Shaping a minibinder for a bacterial sugar fermentation stimulation protein homolog

Our target was a bacterial sugar fermentation stimulation protein homolog, and the surface the binder covered was rich in lysine and arginine, with aromatic and acidic patches between them.

The target sequence: MRIDQPLVEGKLVRRYKRFLTDVELPSGEVLVAHCPNTGSLLGCKEEGSPVWLRDTQDPKRKLRHSWQAVKVGETWVNVDTNLPNKVVAEALRDRRIPGLDGYDTVRTEVKYGTNSRIDVLLEDSAGALPPCYVEVKNTTLADGGVARFPDAVTTRGLKHLGELEQVVKDGARAVQFFFVSRGDVTSFEPAGDIDPDYTAGLVSAVKGGVEVVAWSTRVLPDALELDRPLEVRVDGNVVAPLA

The starting binder, 74 residues long: VDEGADIDEEDDFSDEEDEKDLTLLIELLEEPLEGIAEGDADYVNYYSERQREDLRYFLRQARRRLREVRRRMQ

The binder's opening loop and first helix lay along target Y16 to L20, and that helix also reached target R61 to L63. Its other two helices met target N82, R117 and R156. All structures and binding changes here were computed from predicted interfaces, not measured. In each round, a script swapped residues in the best binder so far, the incumbent.

1. We began with D21→H and F58→W. Binder D21 had rested against target Y16 and K17, and F58 against target R18, F19 and T38. Under these swaps, predicted affinity went up sharply, and the variant became the incumbent. Both positions kept their partners, while binder E9 gained a salt bridge to target R15. The contacts did not reveal which swap mattered.

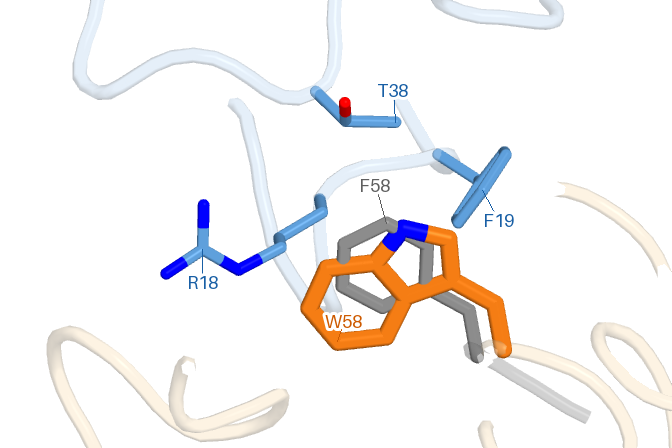
F58→W beside target R18, F19 and T38, with the old side chain gray, the new one orange and target residues blue. These views use one predicted model apiece and draw its polar contacts as dashes; a bond that most other predictions lack is treated as absent in the text.

2. Next came Y47→H and W58→Q. Binder Y47 had no steady partner, while W58 lay against target R18, F19 and T38. The pair severely compromised predicted affinity and was dropped. Q58 lost target T38, and the binder shifted. Glutamine may have covered this patch less well than a ring, though either swap could have been responsible.

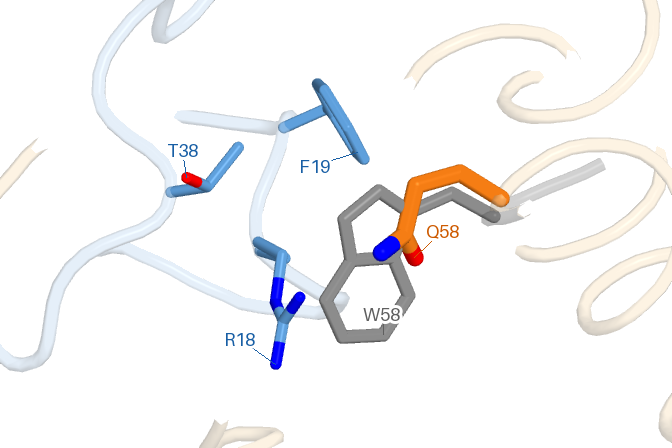
W58→Q beside target R18, F19 and T38.

3. E49→L changed a third-helix residue that touched target R117 and hydrogen-bonded through its backbone to target E109. This variant's predicted affinity rose above the incumbent's, and it took over. Leucine kept both contacts and also nestled against E109. It probably helped by replacing a negative charge near that acid with nonpolar surface.

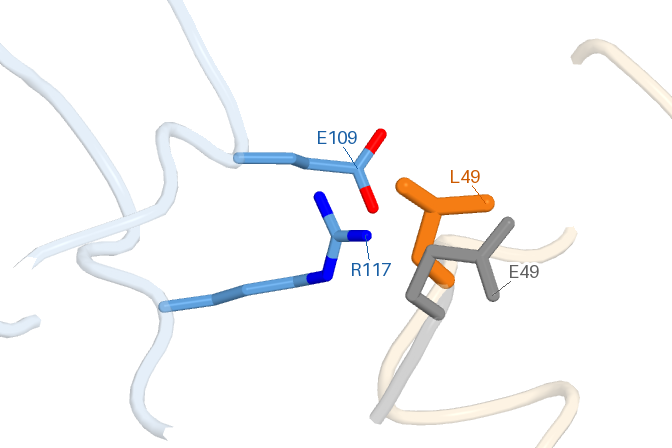
E49→L beside target E109 and R117.

4. In the opening loop came D6→N and E9→T. Binder D6 had a backbone hydrogen bond to target R18, while E9 touched R18 and paired with target R15. In the model, the swaps left the binder about as sticky, and neither was kept. N6 preserved the bond, and T9 traded the salt bridge for contacts along target Y16 to R18, perhaps an even exchange.

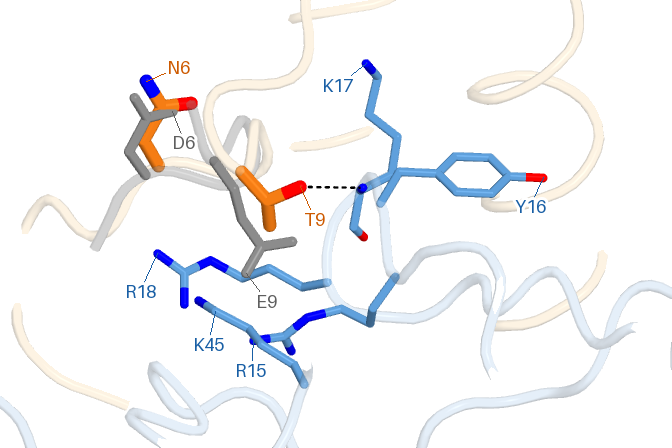
E9→T and D6→N beside target R15, Y16, K17 and R18.

5. This round combined I7→Q, L28→M, E31→W and Y47→T. Binder I7 had touched target K17, L28 target H34 and L63, and E31 target R61 and K62, while Y47 grazed target H34 and N82. Under these swaps, computed affinity went down steeply, so the incumbent stayed. Q7 lost its contact, M28 added target F19, W31 gave up a hydrogen bond to the K62 backbone, and the binder moved. No single swap could be blamed.

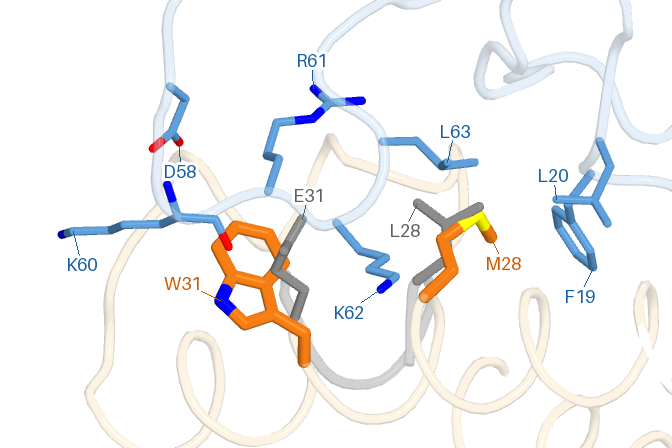
L28→M and E31→W near target F19, K60, R61, K62 and L63.

6. I7→V trimmed a loop side chain that leaned on target K17. The swap spared predicted affinity but was not adopted. Valine only brushed target K17 and R18, suggesting that close packing here contributed little.

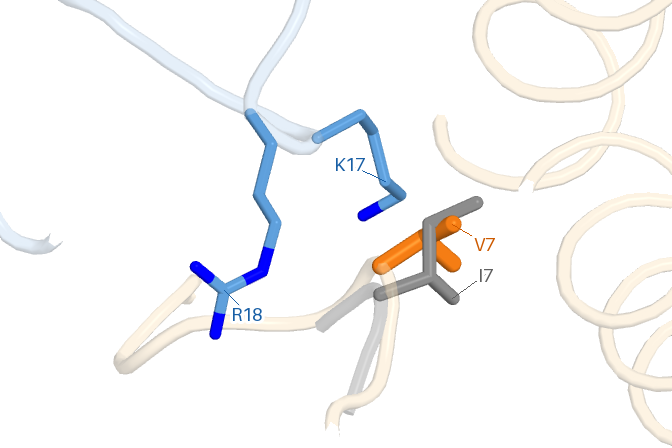
I7→V beside target K17 and R18.

7. D8→N neutralized a loop residue salt-bridged to target K17. The variant's expected affinity stayed about level with that of the incumbent, which remained. Asparagine lay against the lysine and hydrogen-bonded to it, apparently an adequate substitute for the charge pair.

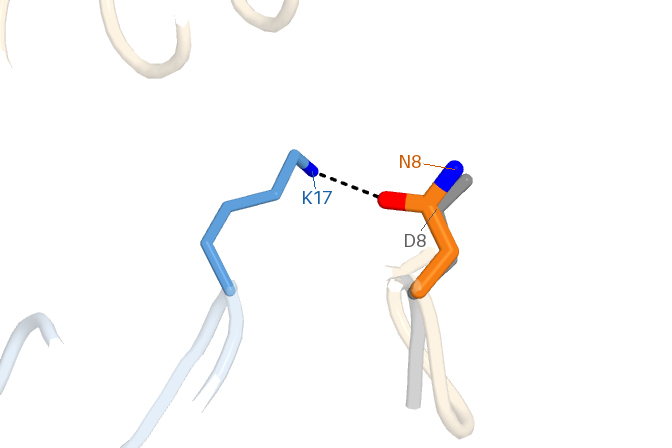
D8→N beside target K17.

8. Then came E31→D and Y47→I. Binder E31, on the first helix, had touched target R61 and bonded to the backbone of target K62, while Y47 skimmed target H34 and N82. The swaps made the modelled binder far less sticky and were discarded. D31 touched K62 without that bond, and I47 had no steady partner. The shorter acid may have lacked reach, or the tyrosine may have supported the binder's shape.

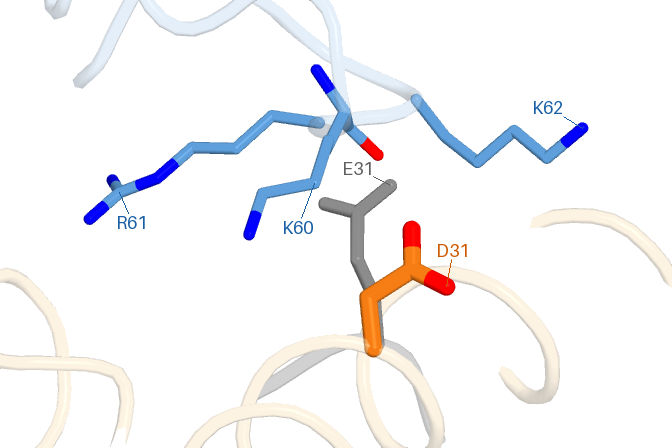
E31→D beside target K60, R61 and K62.

9. The opening loop received E3→P, I7→V, D8→N and E10→G. Binder I7 and D8 had engaged target K17, and neither glutamate had a lasting contact. Under these swaps, predicted affinity went up, and all four were carried forward. V7 and N8 still met K17, P3 grazed target T155, and binder D2 settled against T155 too. Since I7→V and D8→N had each been neutral alone, the proline, the glycine or the combination may have helped position the loop.

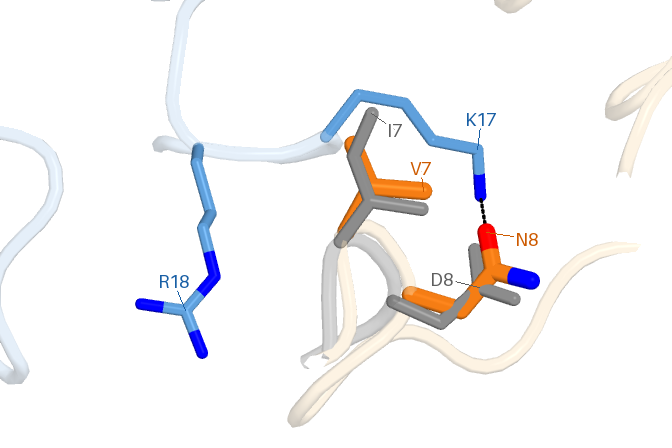
I7→V and D8→N beside target K17 and R18.

10. E9→Q and F13→V followed. Binder E9 now formed a salt bridge with target R18, and F13 lay on target R14 and Y16. The pair compromised computed affinity and was set aside. Q9 still touched R18 and hydrogen-bonded to target R15, but V13 held no steady contact. The missing ring seemed the likelier cost, given that a threonine at position 9 had been tolerated.

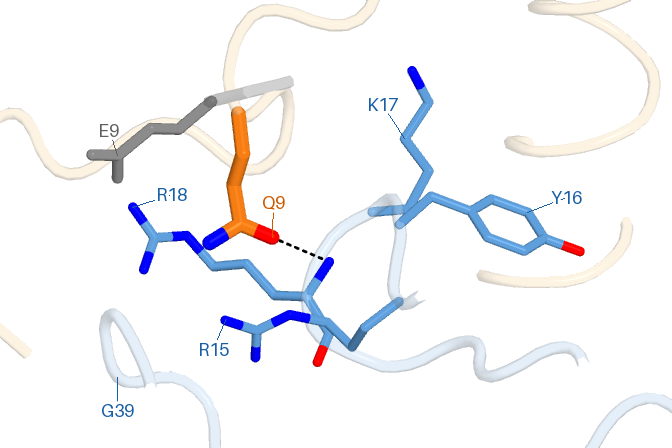
E9→Q beside target R15, Y16, K17 and R18.

11. Y43→Q replaced a second-helix ring resting on target R61. The variant's predicted affinity stayed roughly level, and the incumbent stood. Glutamine only just reached the arginine, so that packing was probably dispensable.

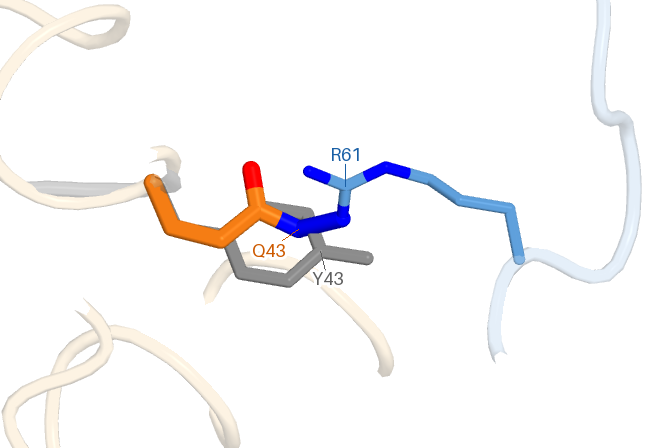
Y43→Q beside target R61.

12. This round paired Y46→H with D54→Y. Binder Y46, on the second helix, had hydrogen-bonded to target D80 and N82 and, through its backbone, to target K86. D54, on the third, had a salt bridge to target R156. In the prediction, the binder became much less sticky, and both swaps were dropped. H46 merely grazed target R61, and Y54 touched R156 without a charge to offer. Either loss could have explained the fall.

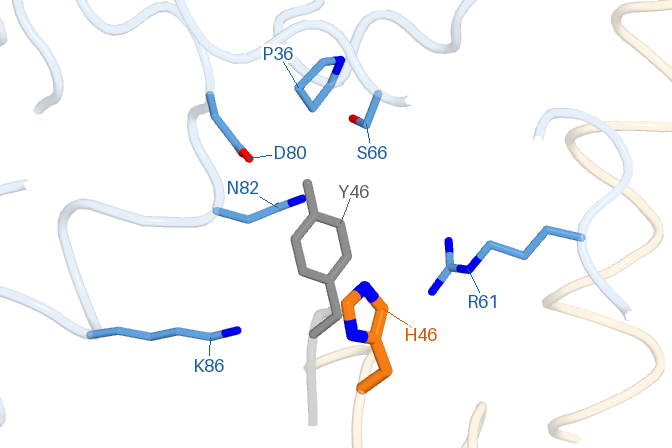
Y46→H near target R61, D80, N82 and K86.

13. Next were E27→Q and Y47→L. Binder E27, on the first helix, had paired with target K62, and Y47 lightly touched target H34 and N82. Under these swaps, expected affinity went down, and the incumbent remained. Q27 made a hydrogen bond in place of the salt bridge, L47 found no steady partner, and binder Y46 lost its bond to target D80. The lost charge or an unsettled Y46 may have been responsible.

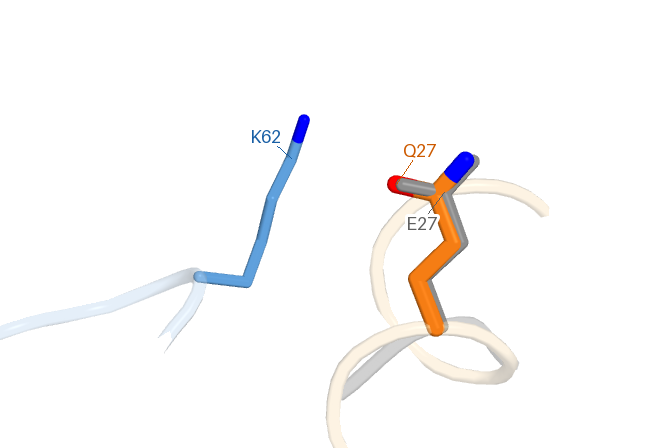
E27→Q beside target K62.

14. E9→D, D11→E, N45→L and Q51→R arrived together. Binder E9 had engaged target R18, D11 target Y16 and K17, N45 target K86, and Q51 target T81 and N82. The set spared modelled affinity but was not kept. D9 paired instead with target R15 and K45, E11 and L45 preserved their contacts, and R51 lost a hydrogen bond to N82 while still touching it. Most interactions survived, which plausibly explained the tie.

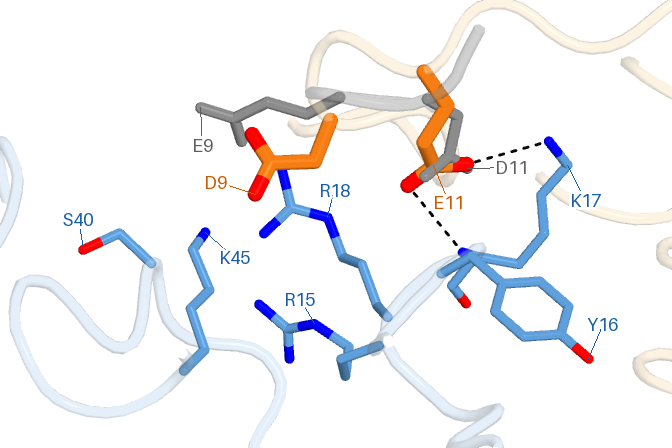
D11→E and E9→D near target R15, Y16, K17, R18 and K45.

15. W58→F restored the starting residue where tryptophan lay against target R18, F19 and T38. The variant's computed affinity stayed about level, and the incumbent kept W58. Phenylalanine met the same partners, so either ring seemed to suffice. That hinted that the first round's gain owed more to D21→H.

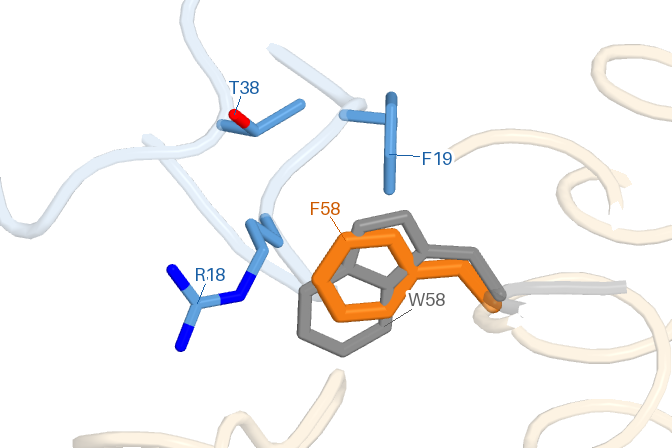
W58→F beside target R18, F19 and T38.

16. Then came D2→Q and H21→E. Binder D2 had sat against target T154 and T155, hydrogen-bonding to the backbone of target T155 and R156, while H21 touched target Y16 and K17. The swaps rendered the modelled binder far less sticky and were rejected. Q2 lost its hold, whereas E21 kept both neighbors. Aspartate suits backbone amides, so its loss probably hurt, though returning an acid to position 21 may also have contributed.

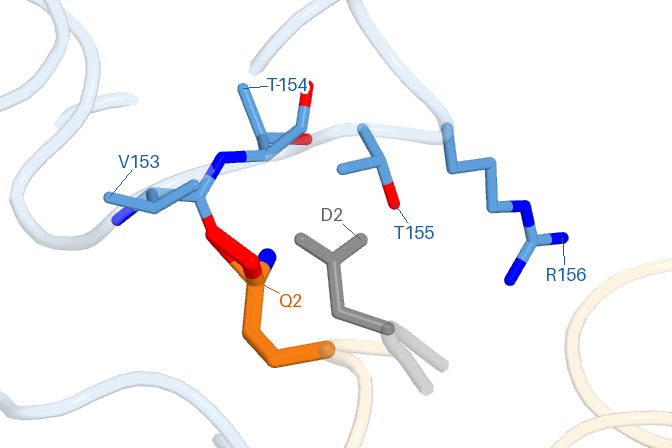
D2→Q beside target V153, T154, T155 and R156.

The best design was the incumbent from round 9, predicted to bind far better than the start. It carried E3→P, I7→V, D8→N, E10→G, D21→H, E49→L and F58→W.

Its sequence: VDPGADVNEGDDFSDEEDEKHLTLLIELLEEPLEGIAEGDADYVNYYSLRQREDLRYWLRQARRRLREVRRRMQ

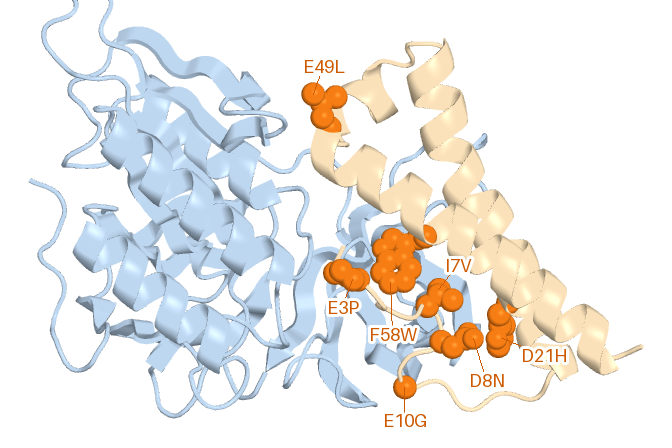
The final complex, with the target pale blue, the binder pale orange and side chains that differ from the start as orange spheres.

So what did this target want? The predictions favored leucine over glutamate at binder position 49, against target E109 and R117, and an aromatic ring at 58, over target R18, F19 and T38. On the less direct evidence of combined swaps, they favored histidine over an acid at 21, phenylalanine at 13, and a hydrogen-bonding tyrosine at 46, facing target D80 and N82. They also favored well-placed binder acids: D2 at the backbone of target T155 and R156, E27 and E31 at target K62, and D54 at target R156.

Binder positions 7, 8 and 43 tolerated the swaps tried. The predictions argued against removing the rings at 13, 46 and 58, against neutralizing or shortening the anchoring acids, and against replacing binder Y47. That tyrosine hardly met the target and was never swapped alone, yet every variant without it fared worse.